# Side-chain swaps in a minibinder against a Trm112 family protein

The target was a Trm112 family protein from Planctomycetia, or possibly one domain of it: MIHPQLLSILRCPTTQSQLQIADQAVIESVNVAIARGKMQSRVMETLTRPLDSGLVNADGSLLMPVYENIPDMNPDDAIDLEQLEQLDQKTTEGSE

The starting design was a minibinder of 78 residues: SPAEDERELAKMTAADLRQIVRVFYKNLPKANPRPGRGLVKLSLKFVEQNPGDREAQSYADDFRDILARIDAIIAAAQ

Backbone model:
Amino acid sequence: MIHPQLLSILRCPTTQSQLQIADQAVIESVNVAIARGKMQSRVMETLTRPLDSGLVNADGSLLMPVYENIPDMNPDDAIDLEQLEQLDQKTTEGSE
Amino acid sequence: SPAEDERELAKMTAADLRQIVRVFYKNLPKANPRPGRGLVKLSLKFVEQNPGDREAQSYADDFRDILARIDAIIAAAQ
Repeated sequence: MIHPQLLSILRCPTTQSQLQIADQAVIESVNVAIARGKMQSRVMETLTRPLDSGLVNADGSLLMPVYENIPDMNPDDAIDLEQLEQLDQKTTEGSE
Repeated sequence: SPAEDERELAKMTAADLRQIVRVFYKNLPKANPRPGRGLVKLSLKFVEQNPGDREAQSYADDFRDILARIDAIIAAAQ
């Protein structure tokens, strides 16, 4: 678990906004997509390692991966969460 | 603020210092260090206020090194 004072000083490497610990549901959805080979980093590398947790920026657009309670603040490793919305939109369209 | 610092110092532990050290060494110089400078100084104040806490004392040199690296990065950006 990331200490609250550490969380308070970390900033999104792209938007400089404050970060929040991502909901477990978001991490589970990302990890399912990773297992299916459908999640890419900001530099278009297909992710293969499941996340332990993550930090989401203020507008909910980017997720910084956390492994072993250490966040990775490298902007190249950030995950664009629009990828999840695109997957959900396809599912929602089919199930409505 | 000094009152906020005293409240935070009262909550801190040596284990918190360990995590703080690890996060800074993982992410420097990739992250903007300015927001973190205050936390490093607060951590050193915790070390100063707890001379009998041997684990906290063991991080003192790490925090001094981290502060020097932060200050060098800030100076280079000017």

The site brought together two stretches of the target: its N-terminus, with a helix bearing Q5, L6 and I9, and a loop containing I70, P71 and M73. The binder's second helix spanned both. Binder Q19 and N27 hydrogen-bonded to the target backbone, and binder V23 lay against target L6 and I70. From the third helix, binder P35 and L39 met the target helix, as did binder E8 from the first.

All structures and binding outcomes described here were computed, and none was measured. Each variant carried one swap in the binder and was compared with the incumbent, the best design up to that point.

## 1. K30Y

K30Y, in the second helix, improved the modelled interface. Lysine had only grazed target N74, whereas tyrosine lay against target M73, N74 and P75. A broad, rigid ring probably covered this loop better than a flexible charged chain. Although binder L39 lost contact with target I9, this variant became the incumbent.

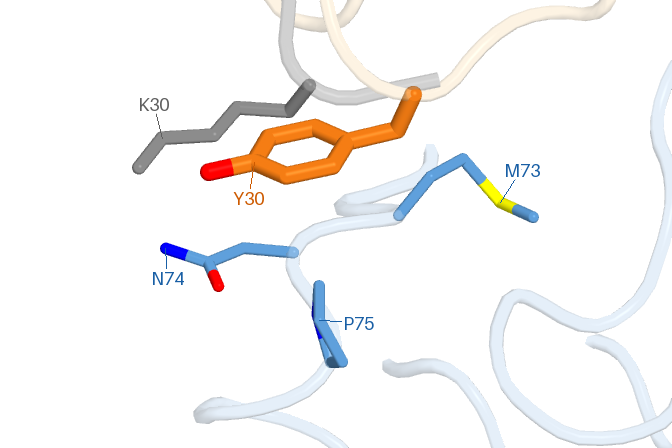
K30Y beside target M73, N74 and P75, with the old side chain in gray, the new one in orange and target residues in blue. In every panel, a dashed line is a polar contact in that particular model; the text counts only contacts that most of the models share.

## 2. D16H

Predicted affinity was essentially unchanged by D16H in the second helix. Histidine kept the aspartate's packing against target H3 and added a hydrogen bond to it, but the salt bridge between binder R22 and target E68 disappeared. The two changes may have cancelled, and D16 stayed.

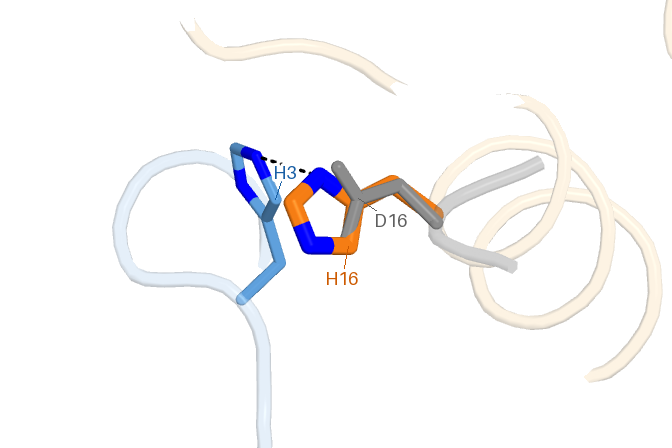
D16H next to target H3.

## 3. I20L

The calculation disfavored I20L. Both isomers reached target L6 from the second helix, but with leucine present, binder L39 lost its own contact with that residue. Moving a side-chain branch may thus have disturbed a neighbor's packing, even in so conservative a swap. Isoleucine was retained.

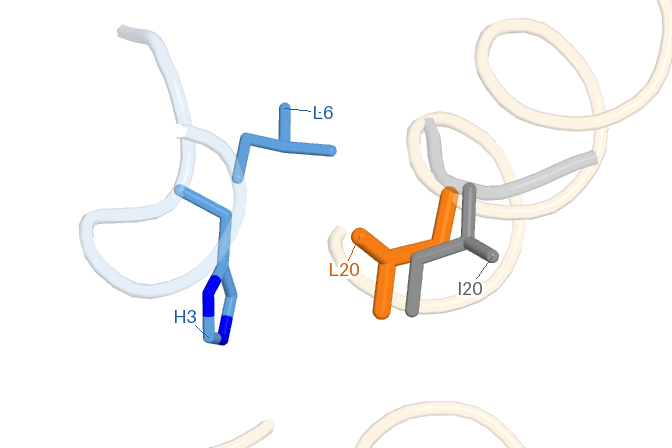
I20L with target H3 and L6.

## 4. K26Y

K26Y, also in the second helix, gave a predicted loss. Tyrosine touched target I70 and D72 just as lysine had, so the ring found no new partner, and binder R22 lost its salt bridge to target E68. Removing a positive charge near these acidic residues may have contributed. K26 remained.

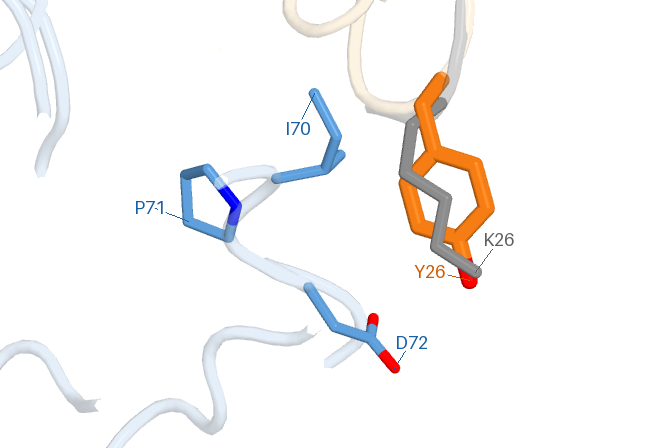
K26Y alongside target I70, P71 and D72.

## 5. Q19W

The Q19W variant was predicted to bind much more weakly and was dropped. From the second helix, glutamine had hydrogen-bonded to the backbone of target M1, H3 and N69. Tryptophan kept the N69 bond and the packing on target I2 and L6, but lost the other bonds.

Elsewhere, binder E8 lost its hydrogen bond to target Q5, and binder I20 and V23 parted from target L6 and I70, respectively. Such widespread disruption suggested that the indole was too bulky.

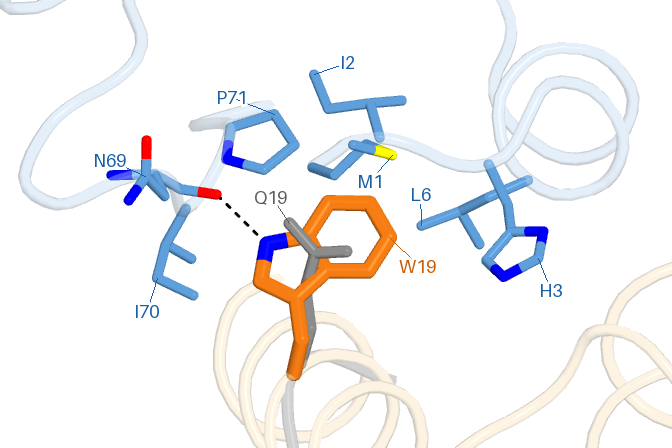
Q19W among target M1, I2, H3, L6, N69, I70 and P71.

## 6. L39A

With L39A in the third helix, the modelled interface deteriorated sharply. Leucine had rested on target Q5 and L6, while alanine merely brushed target I9. Binder E8 also stopped packing against target Q5. A lone methyl group presumably left too much of the target helix uncovered, and leucine was kept.

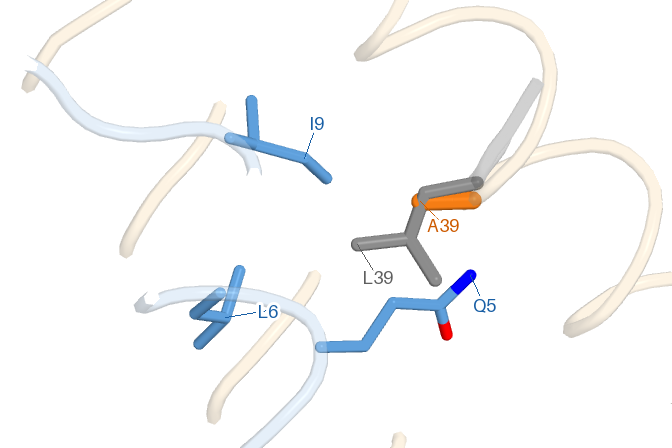
L39A facing target Q5, L6 and I9.

## 7. Y30Q

Predicted affinity was lower with Y30Q. Glutamine still reached target M73 but gave up the tyrosine's contacts with target N74 and P75. A flexible amide seemed a poor substitute for a flat ring against this loop, so Y30 stayed.

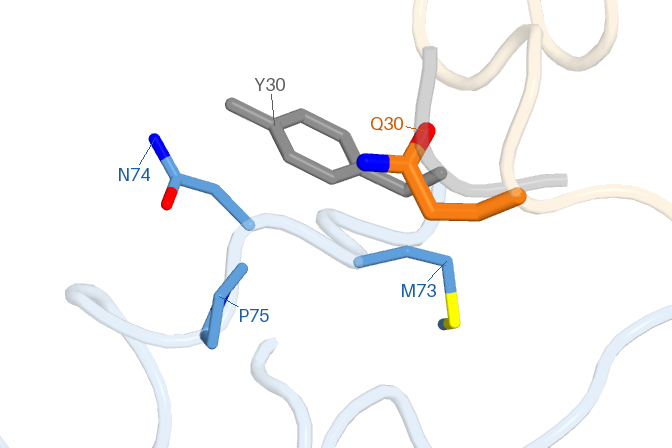
Y30Q beside target M73, N74 and P75.

## 8. Y30H

Y30H was neither favored nor disfavored by the calculation, and the incumbent stood. Histidine packed against target N74 alone, losing target M73 and P75. Set beside the glutamine result, this suggested that an aromatic ring, or firm contact with target N74, mattered more than the breadth of contact.

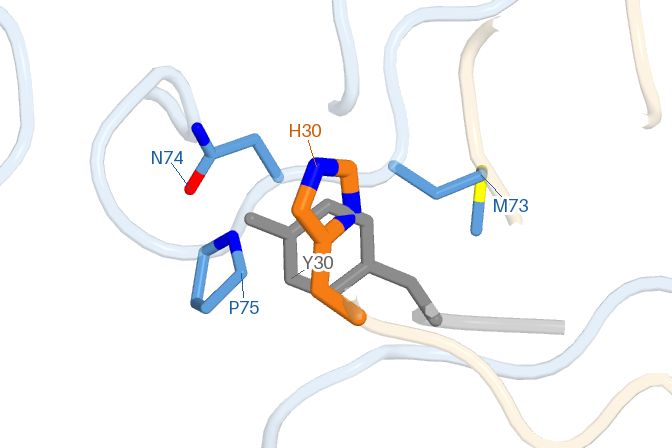
Y30H with target M73, N74 and P75.

## 9. L39N

L39N brought a predicted loss and was set aside. Asparagine, close to leucine in size but polar, scarcely reached target Q5 and left target L6, while binder E8 lost its hydrogen bond to target Q5. Binder V23 gained contact with target L10, and binder N32 gained packing and a backbone hydrogen bond with target I9. These additions apparently could not replace the leucine's nonpolar packing.

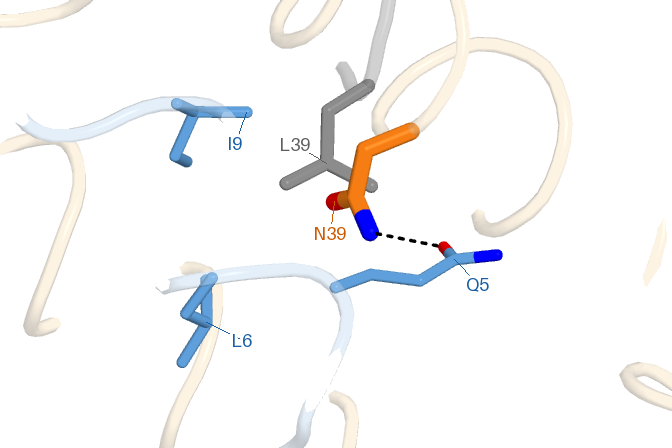
L39N near target Q5, L6 and I9.

## 10. A31I

The A31I variant was predicted to bind more tightly. In the loop after the second helix, alanine had made no consistent contact, whereas isoleucine reached target I9 and L10. The gain probably came from burying these nonpolar side chains against one another. The new incumbent carried K30Y/A31I.

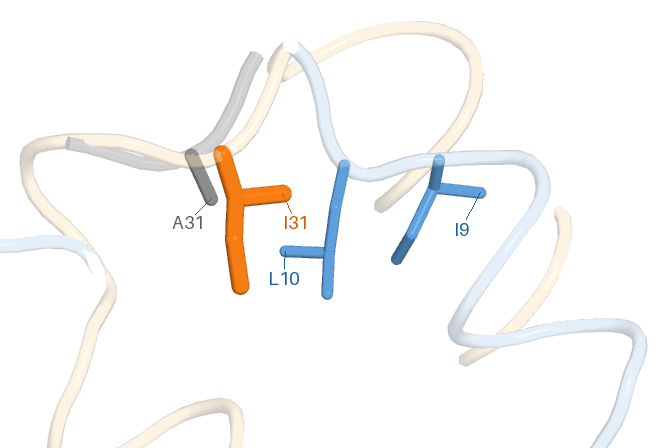
A31I next to target I9 and L10.

## 11. N27I

N27I, in the second helix, caused a large predicted loss. Asparagine had hydrogen-bonded to the backbone of target P71 and M73, which a hydrocarbon side chain cannot do. Isoleucine kept the packing on target M73 and reached target L10, though binder I31 lost that same leucine. Binder F24 gained contact with target L6. The new packing seemingly could not pay for the missing hydrogen bonds, and N27 was retained.

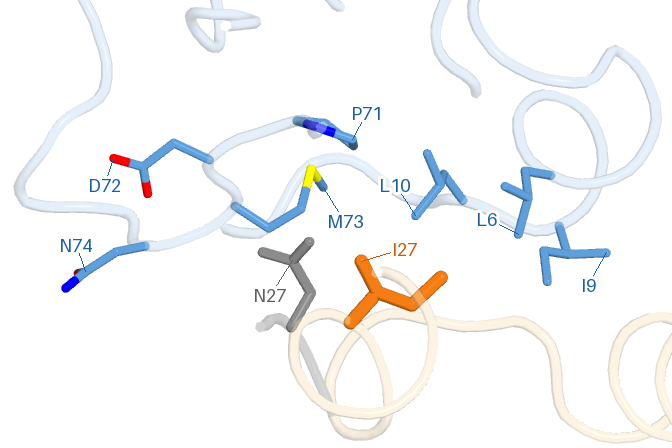
N27I amid target L6, I9, L10 and P71 through N74.

## 12. I20E

I20E left predicted affinity about level and was not adopted. Glutamate preserved the contact with target L6 and added packing and a hydrogen bond with target H3, while binder Q19 lost contact with target I2. A polar partner within reach may explain why a charge was tolerated here.

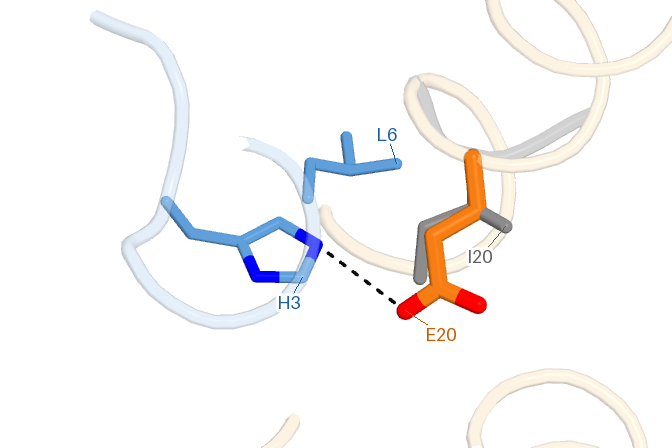
I20E beside target H3 and L6.

## 13. Y30E

The modelled interface deteriorated with Y30E, so tyrosine stayed. Like glutamine, glutamate held target M73 but not N74 or P75, again consistent with a preference for a ring. The salt bridge from binder R22 to target E68 also vanished, as did the contacts of binder V23 with target P71 and binder I31 with target L10.

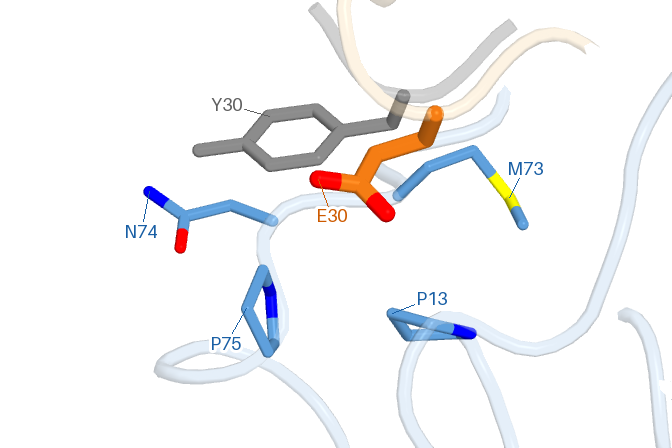
Y30E with target P13, M73, N74 and P75.

## 14. N32P

N32P produced a large predicted gain. Asparagine at this loop position had only skimmed target I9. Proline settled against target R11, and binder L39 regained its contact with target I9. Because proline restricts the backbone, it may have held the loop in a shape that suited the target, although contacts alone could not establish this. The incumbent became K30Y/A31I/N32P.

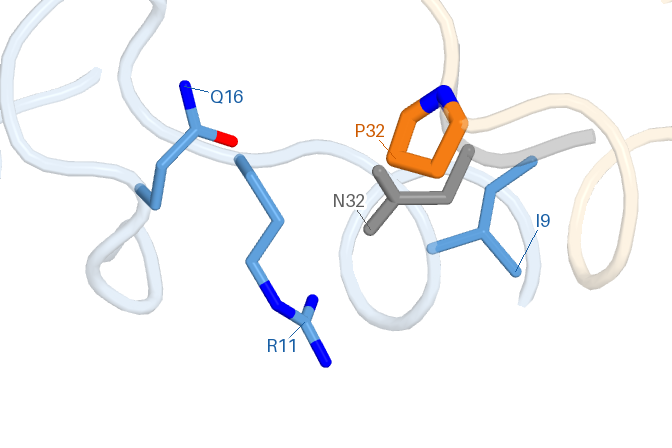
N32P near target I9, R11 and Q16.

## 15. E8L

The calculation was indifferent to E8L in the first helix. Leucine still packed against target Q5 but could not form the glutamate's hydrogen bond. That bond appeared to be worth little, as is common where water competes for polar groups. E8 remained.

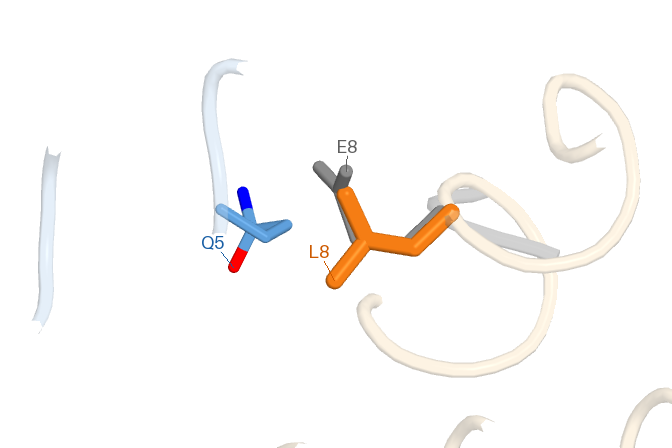
E8L facing target Q5.

## 16. L39E

L39E lowered predicted affinity and was discarded. Leucine had covered target Q5, L6 and I9, and glutamate touched only the last of these. Together with the alanine and asparagine variants, this pointed to a need for a sizeable nonpolar side chain against the target helix.

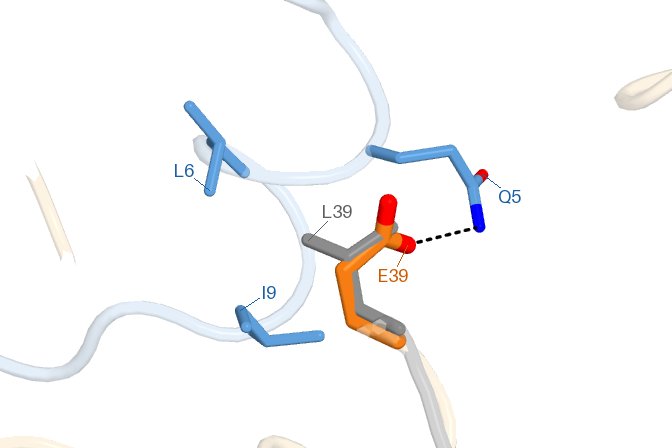
L39E alongside target Q5, L6 and I9.

## 17. Q19H

The Q19H variant was predicted to bind about as tightly as the incumbent, which kept its place. Histidine retained the backbone bond to target N69 and packed on target I2, H3 and L6, while binder F24 shifted from target I9 to L6. Like tryptophan, histidine lost the bonds to target M1 and H3. Their loss alone was therefore unlikely to explain Q19W, leaving bulk as the likelier cause.

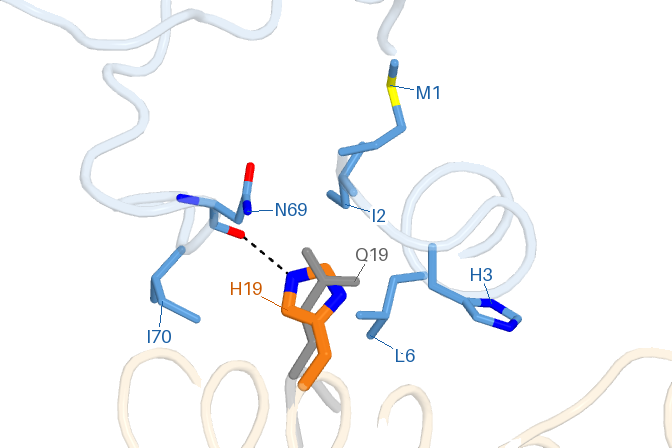
Q19H among target M1, I2, H3, L6, N69 and I70.

## 18. I20W

I20W gave no clear predicted gain or loss, and I20 stayed. Tryptophan extended the contact from target L6 to H3 and Q5, but binder Q19 lost its packing on target I2 and its bond to the backbone of target H3. The added surface may simply have offset the cost to a neighbor.

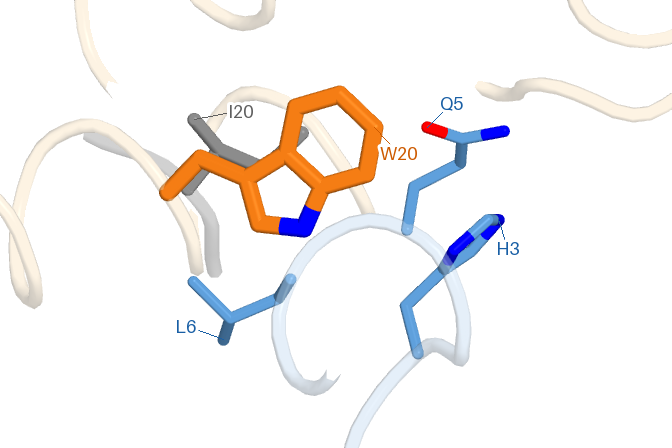
I20W with target H3, Q5 and L6.

## 19. E8D

Predicted affinity held steady with E8D, which was not carried forward. The shorter aspartate preserved both the hydrogen bond and the packing with target Q5, though binder F24 lost contact with target I9. As with leucine, the position seemed undemanding.

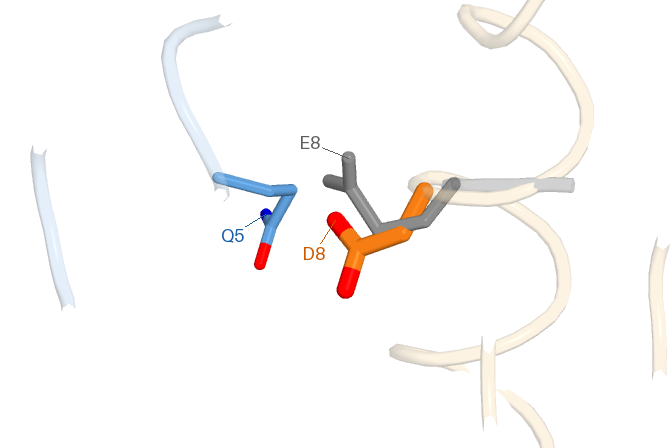
E8D next to target Q5.

## What the target wants from a binder

The best design overall was K30Y/A31I/N32P, with a confidently modelled interface and a much higher predicted affinity than the start. Its sequence was: SPAEDERELAKMTAADLRQIVRVFYKNLPYIPPRPGRGLVKLSLKFVEQNPGDREAQSYADDFRDILARIDAIIAAAQ

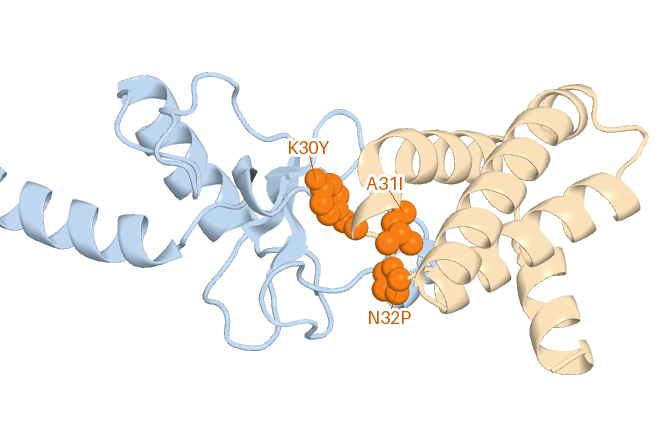
The final complex, with the target in pale blue, the binder in pale orange and side chains that differ from the start as orange spheres.

The predictions favored an interface anchored by binder positions 19, 27 and 39. Position 19 suited a medium-sized hydrogen-bonding residue, glutamine or histidine, between the target's N-terminus and N69. Position 27 suited an asparagine bonded to the backbone of target P71 and M73, and position 39 a leucine against the target helix.

Around these anchors, the calculation favored a ring at binder position 30 against target N74, a larger aliphatic residue at 31 near target L10, and proline at 32 beside target R11. Binder positions 8 and 16 tolerated the swaps tried. Position 20 accepted glutamate and tryptophan but not leucine, a pattern that neither size nor polarity explained.

The predictions argued against tryptophan at binder position 19, tyrosine in place of lysine at 26, trading the hydrogen bonds at 27 for nonpolar contact, flexible polar chains at 30, and small or polar residues at 39.